# Shaping a minibinder against an oxysterol-binding protein

The starting design is a 67-residue minibinder that lays one strand and two helices against a hemipteran oxysterol-binding protein.

Starting design: VQVFVLDDEKEAEKALKSMLDQALQALKDFFKKGDDDDDGDEDLPKFPPKLTQAIAMMMAIKLYSVV

Target: MAPEIYSILIFLKSYIGDSEQVSITSVIVTDGPVPWCTADQLTFISEQVSHHPPISAFYAEHVAKRASLCAHVWTKSKFLGLSIGVHNVGWGTVKLHDFGEDYVCTFPNGYGRSILTVPWIELGGSTTIKCSQSGYHANVEFHTKPFYGGKKHRITTEVFARNEKKPFLVVQGEWNGAMEAKWADGIQ

This is the structural model for those sequences.
Amino acid sequence: MAPEIYSILIFLKSYIGDSEQVSITSVIVTDGPVPWCTADQLTFISEQVSHHPPISAFYAEHVAKRASLCAHVWTKSKFLGLSIGVHNVGWGTVKLHDFGEDYVCTFPNGYGRSILTVPWIELGGSTTIKCSQSGYHANVEFHTKPFYGGKKHRITTEVFARNEKKPFLVVQGEWNGAMEAKWADGIQ
Amino acid sequence: VQVFVLDDEKEAEKALKSMLDQALQALKDFFKKGDDDDDGDEDLPKFPPKLTQAIAMMMAIKLYSVV
Repeated sequence: MAPEIYSILIFLKSYIGDSEQVSITSVIVTDGPVPWCTADQLTFISEQVSHHPPISAFYAEHVAKRASLCAHVWTKSKFLGLSIGVHNVGWGTVKLHDFGEDYVCTFPNGYGRSILTVPWIELGGSTTIKCSQSGYHANVEFHTKPFYGGKKHRITTEVFARNEKKPFLVVQGEWNGAMEAKWADGIQ
Repeated sequence: VQVFVLDDEKEAEKALKSMLDQALQALKDFFKKGDDDDDGDEDLPKFPPKLTQAIAMMMAIKLYSVV
């Protein structure tokens, strides 16, 4: 199994798995470097670096995995009548240092829905993940809930090798739930 | 500036859940304000960055999956 494919899946998918039984040792540090972070811990740093316009920056790293994320996003919002829309203008770069690969990821839009009744959150829009070093890229679609019926939180991802017009991997499911992957040898 | 140091993927998913709950609460607080008449601008500006922080954490959690 090719490690590069797992790397792409890491960046495409949002959000699976949620059986958790864990203790506590999350630490919030408000200034300076984190002096006690071990190589097996994930450090995540978040800062709103501007209020007008609202721009946030994010950094994460896992030293043992030799992987990091650096991102900046203008969280451009708009009132949409019964909804609030958040257009995330910007990107993040995930670096896989052992592979020498940079995956540039755009952010989905966010929505606050049903603002007069029981509010809820969804993600929507198209995002991309691209790595010039490997040529792998992905198109991600966050599907909003259909007007009548349908499931919330659906996500579809197509993964392509360099210069290919057909995906070799399709991932479908819910960004806050279960995902299913189908490889091209099982697809016509 | 917020800094999270997370022992494993389960702790990171707990942090993500908290971020999503905070974003939802910021959204709810804005629309409840019709009764309190608090400044809605302060609550609305809180929802977008809190939601986007959660999205960034979703991406960061996947760093645990690197082999």

The binder's strand pairs with target Leu42, Phe44 and Ser46 through backbone hydrogen bonds. Helix 1 rests on target Pro119 and Ile121, while helix 2 crosses the target's sheet over Phe44, Phe58 and Phe107.

All structures and effects here are model-based predictions, untested by experiment. Each step mutates the parent, the best design so far. Residues belong to the binder unless marked as the target's.

## Step 1: V5M/E13D

Q: How is predicted binding affected by V5M/E13D?

A: Very negatively, so the parent stays. In the strand, Met5 trades valine's contact with target Gln41 for target Pro35, Trp36 and Cys37. In helix 1, the shorter Asp13 loses glutamate's faint contacts. Neither change clearly explains so large a drop.

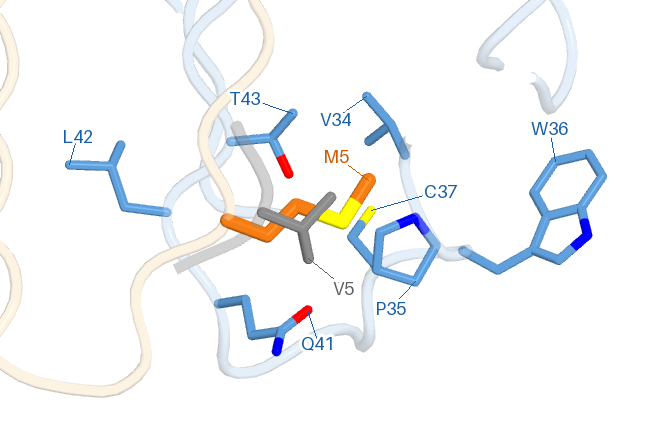
V5M near target Pro35, Trp36, Cys37 and Gln41, with the old side chain gray, the new one orange and target residues blue. The close-ups each come from a single predicted structure, whose polar contacts are dashed; the discussion ignores those that don't recur across predictions.

## Step 2: F31M/Q53R

Q: Does F31M/Q53R weaken or strengthen binding?

A: It greatly weakens predicted binding, and no reliable pose emerges. In the parent, Phe31 of helix 1 meets target Ile84 and Ile115, while Gln53 of helix 2 hydrogen-bonds to target Ser46 beside two aromatic rings. A long, charged arginine may fit poorly there, though either mutation could be responsible.

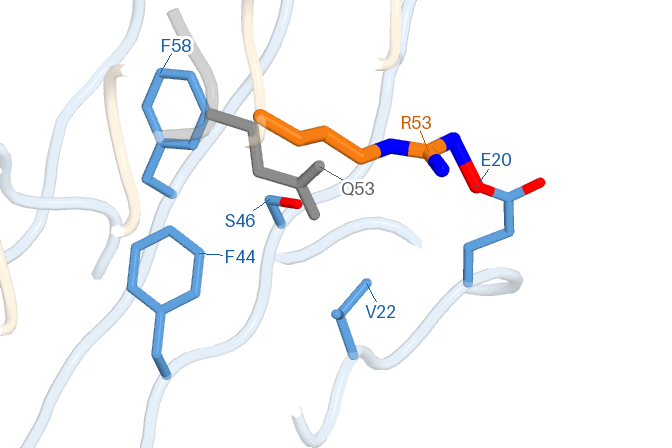
Q53R with target Phe44, Ser46 and Phe58.

## Step 3: M57L/V66I

Q: With M57L/V66I, is binding tightened or loosened?

A: Much loosened, going by the prediction. Leu57 in helix 2 still touches target Phe44. Near the C-terminus, Ile66 keeps target Leu96 but loses target Ile10 and Lys65, including the backbone hydrogen bond to the latter. The extra bulk may unseat the tail.

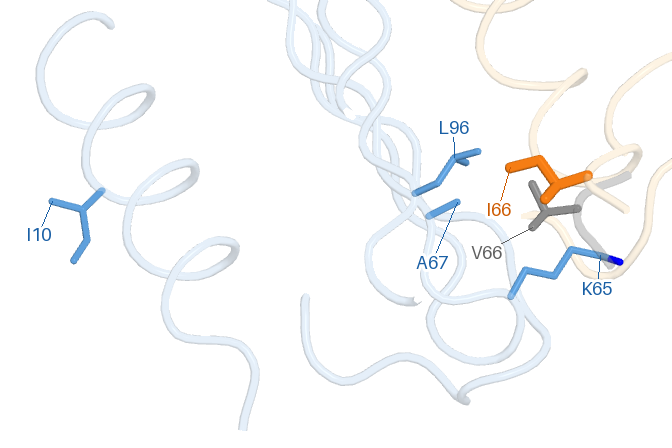
V66I with target Ile10, Lys65 and Leu96.

## Step 4: L6F/G34Y

Q: Evaluate L6F/G34Y: better binder, worse binder, or equivalent?

A: A better predicted binder, which becomes the parent. Phe6 preserves the strand's pairing and packing with target Leu42. In helix 1, where glycine made no lasting contact, Tyr34 reaches target Phe79 and Ile115. Nearby Phe31 gains target Ser114 and Pro119, and Tyr64 adds a hydrogen bond to the backbone of target Asp40. Covering more hydrophobic surface plausibly helps, but neither mutation is tested alone.

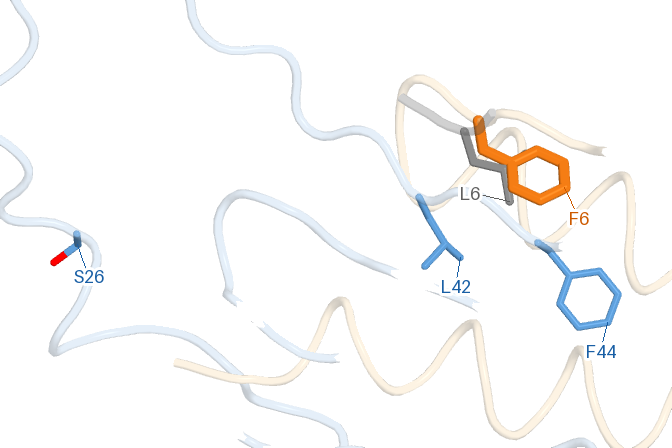
L6F with target Ser26, Leu42 and Phe44.

## Step 5: M58E/S65R

Q: How does M58E/S65R affect binding?

A: Predicted binding suffers badly. In helix 2, Glu58 touches target Met1 instead of target Trp175, and Arg65 finds no steady partner where serine had only glancing ones. A carboxylate is probably a poor substitute for methionine against an indole ring.

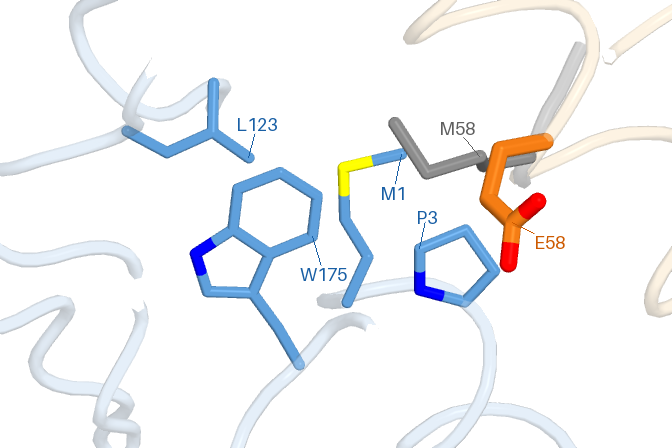
M58E with target Met1, Leu123 and Trp175.

## Step 6: F30L/L63F

Q: Does F30L/L63F strengthen or weaken binding?

A: It sharply weakens modelled binding. Leu30 in helix 1 gives up phenylalanine's contact with target Phe79. In helix 2, Phe63 leaves leucine's site around target Leu42, Ala60 and Ala67 for one around target Val94 and Cys105, and the binder shifts. The ring may be too large for the original site.

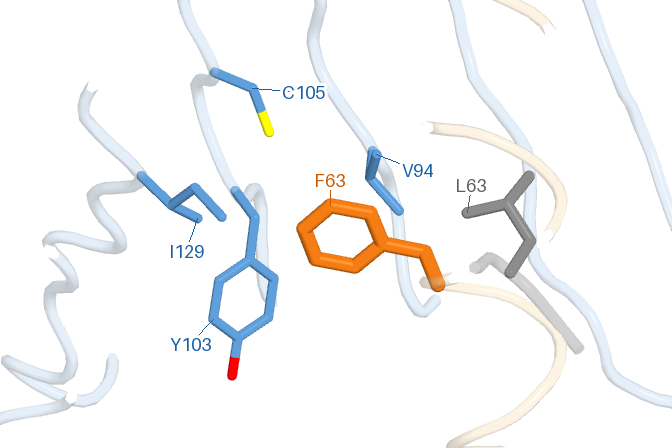
L63F with target Val94, Tyr103, Cys105 and Ile129, the old binder laid onto the new pose.

## Step 7: D8K/A60V

Q: Is binding tighter or looser with D8K/A60V?

A: Far looser in the prediction, which cannot place the binder with confidence. The parent's Asp8, in a loop, only grazes target Asp40, while Ala60 of helix 2 sits against target Phe44. Branched valine may crowd that spot, although the charge reversal could also matter.

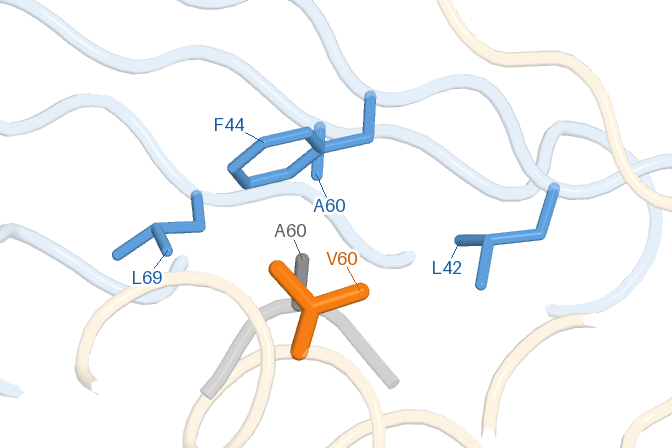
A60V with target Leu42, Phe44, Ala60 and Leu69.

## Step 8: D7Y/L27I

Q: Does D7Y/L27I make a better, worse or equivalent binder?

A: A worse one, by prediction. In the loop after the strand, Tyr7 loses aspartate's hydrogen bond to target Gln41. Ile27 in helix 1 keeps target Pro119 but exchanges target Gly112 for Ile115, and Tyr34 loses both its partners. Branching nearer the backbone may disturb how this helix lies.

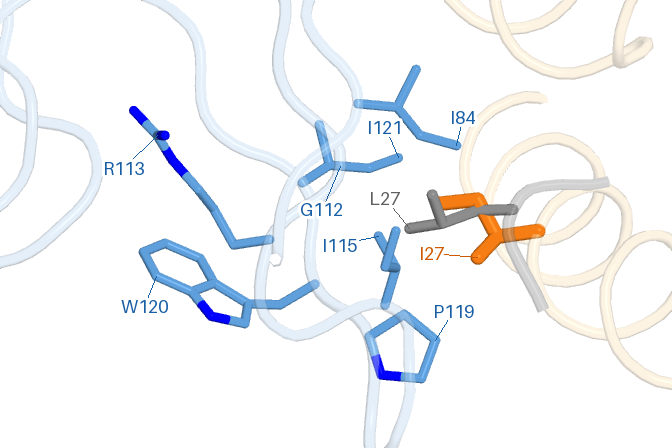
L27I with target Gly112, Ile115 and Pro119.

## Step 9: L24I/A60F

Q: How is binding affected by L24I/A60F?

A: The computed effect is strongly negative. Ile24 in helix 1 keeps target Ile121 but loses target Pro119 and Trp120. Phe60 leaves target Phe44 for the patch that Leu63 occupies in the parent, and Tyr34 again loses its contacts. The larger ring touches more residues, but the pair seems to spoil the overall fit.

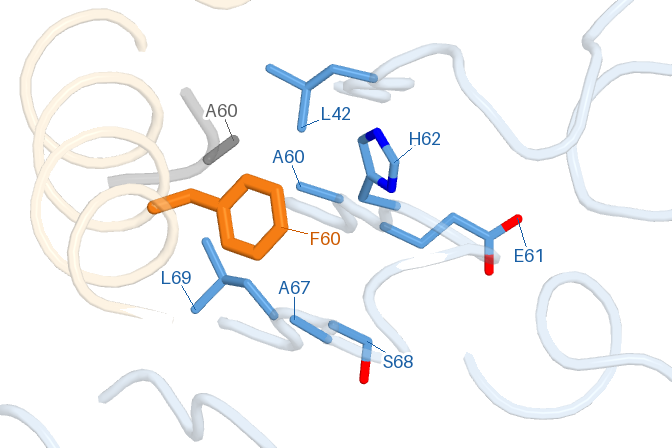
A60F with target Leu42, Ala60, Ala67 and Leu69.

## Step 10: T52V/Y64L

Q: Does T52V/Y64L weaken or strengthen binding?

A: It is predicted to weaken it greatly. Both mutations remove hydroxyls from helix 2. Val52 keeps most of threonine's packing but cannot hydrogen-bond to target Asn88. Leu64 loses the hydrogen bonds to target Asp40 and Lys65 and moves into Leu63's site. Hydrophobic contact apparently cannot replace these polar links.

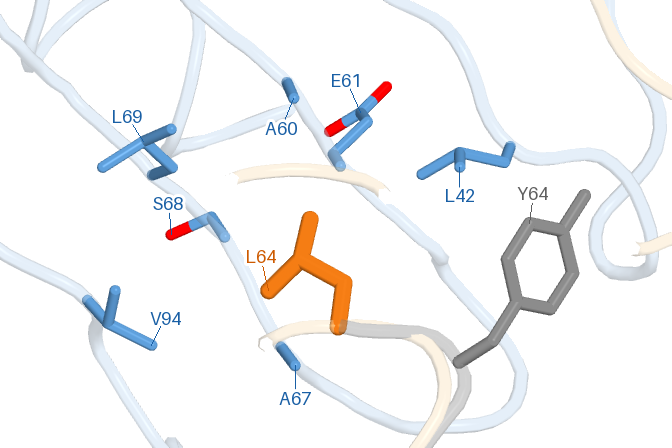
Y64L with target Leu42, Ala60 and Ala67, the old binder laid onto the new pose.

## Step 11: M57V/L63K

Q: With M57V/L63K, is binding tightened or loosened?

A: Greatly loosened, as modelled, with no dependable pose. Valine shortens the side chain that lay on target Phe44, and it favors helices less than methionine does. Lysine brings a charge to Leu63's largely nonpolar site. Either could be costly.

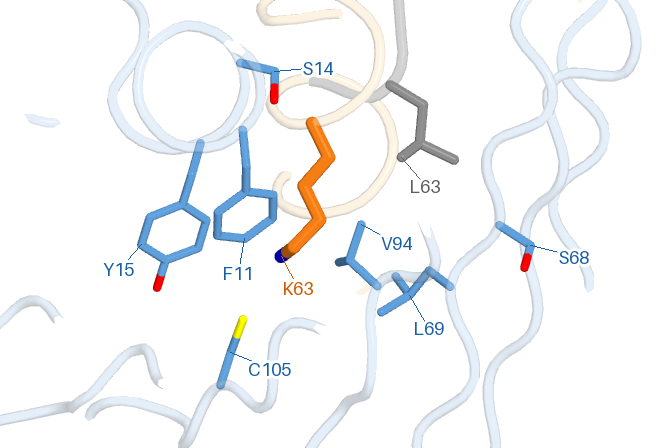
L63K with target Ser68, Leu69 and Val94, the variant laid onto the parent's pose.

## Step 12: A23I/T52I

Q: Evaluate A23I/T52I: better binder, worse binder, or equivalent?

A: A much worse predicted binder. Ile23 in helix 1 makes fuller contact with target Ile121, but Leu24 and Phe31 lose target Pro119. Ile52 adds target Phe107 yet forfeits the hydrogen bond to target Asn88. Together with step 10, this suggests that threonine's hydroxyl matters more than added bulk.

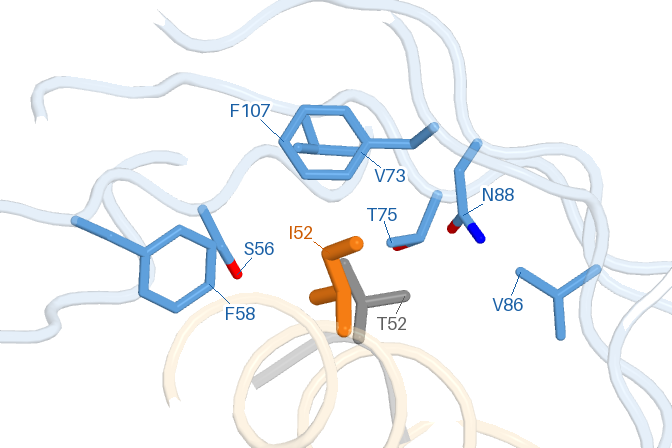
T52I with target Phe58, Thr75, Asn88 and Phe107.

## Step 13: L44V/L63F

Q: What does L44V/L63F do to binding?

A: It lowers predicted binding steeply. Val44 in helix 2 loses a marginal contact with target Ile84. Phe63 again moves to target Val94 and Cys105, while Tyr64 and Val66 lose their hydrogen bonds to target Asp40 and Lys65, respectively. The same relocation with a different companion mutation supports a preference for leucine at 63.

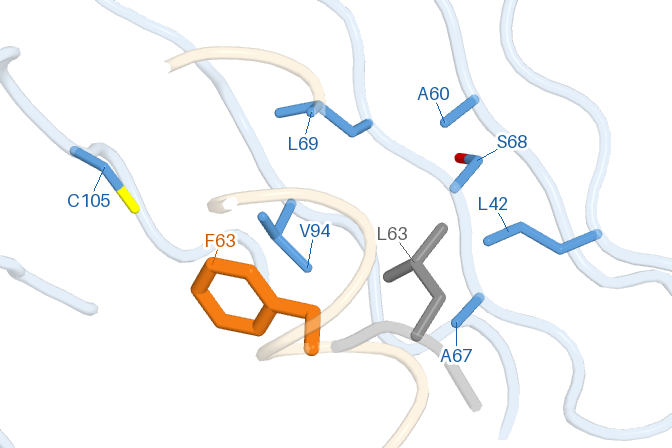
L63F with target Leu42, Ala67, Val94 and Cys105.

## Step 14: I55W/M57Q

Q: Does I55W/M57Q strengthen or weaken binding?

A: It severely weakens computed binding and leaves the pose uncertain. In the parent's helix 2, Ile55 nestles against target Phe107, Pro108 and Leu123, where tryptophan may be too bulky. Gln57 offers a polar amide where methionine met target Phe44.

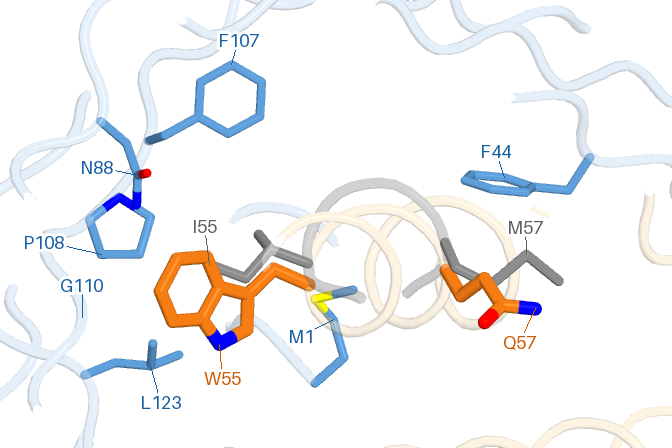
I55W/M57Q with target Phe44, Phe107, Pro108 and Leu123.

## Step 15: V1Q/P49E

Q: With V1Q/P49E, is binding tightened or loosened?

A: Tightened, going by the prediction, and both mutations are kept. N-terminal Gln1 retains target Glu47 and adds target Ile45. Glu49, like the proline before it, only brushes the target, but nearby Thr52 now hydrogen-bonds to target Thr75. Removing proline may let helix 2 settle, though the two mutations' contributions cannot be separated.

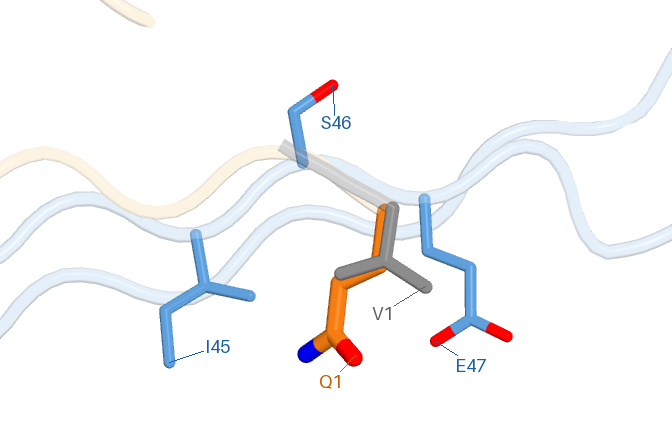
V1Q with target Ile45, Ser46 and Glu47.

## What this target wants

The best design carries V1Q/L6F/G34Y/P49E. It is predicted to bind far better than the start, with a confidently modelled interface.

Final design: QQVFVFDDEKEAEKALKSMLDQALQALKDFFKKYDDDDDGDEDLPKFPEKLTQAIAMMMAIKLYSVV

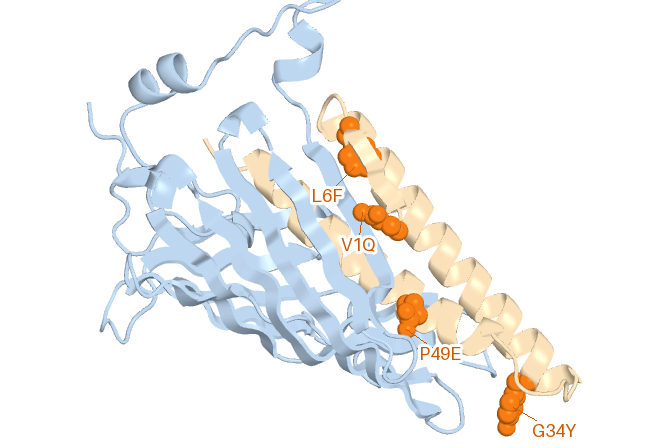
The final complex, with the target pale blue, the binder pale orange and the V1Q/L6F/G34Y/P49E side chains as orange spheres.

Because mutations come in pairs, preferences at single positions are inferences. The predictions favor a strand paired along target Leu42 to Ser46, with room for phenylalanine at 6. On helix 1, they favor leucines at 24 and 27 near target Pro119, and aromatic rings at 30, 31 and 34 over target Phe79, Ile84 and Ile115.

On helix 2 and the tail, they favor nonpolar side chains of closely matched size: Ile55, Met57, Met58, small Ala60, Leu63 and Val66. Among these belong hydrogen-bonding groups: Thr52 for target Thr75 and Asn88, Gln53 for target Ser46, and Tyr64 for target Asp40. Polar Gln1 and Glu49 suit the interface's edge.

The predictions argue against charges at 53, 58 or 63, extra bulk at 55, 60, 63 or 66, and trading the hydrogen bonds of Thr52 or Tyr64 for hydrophobic contact.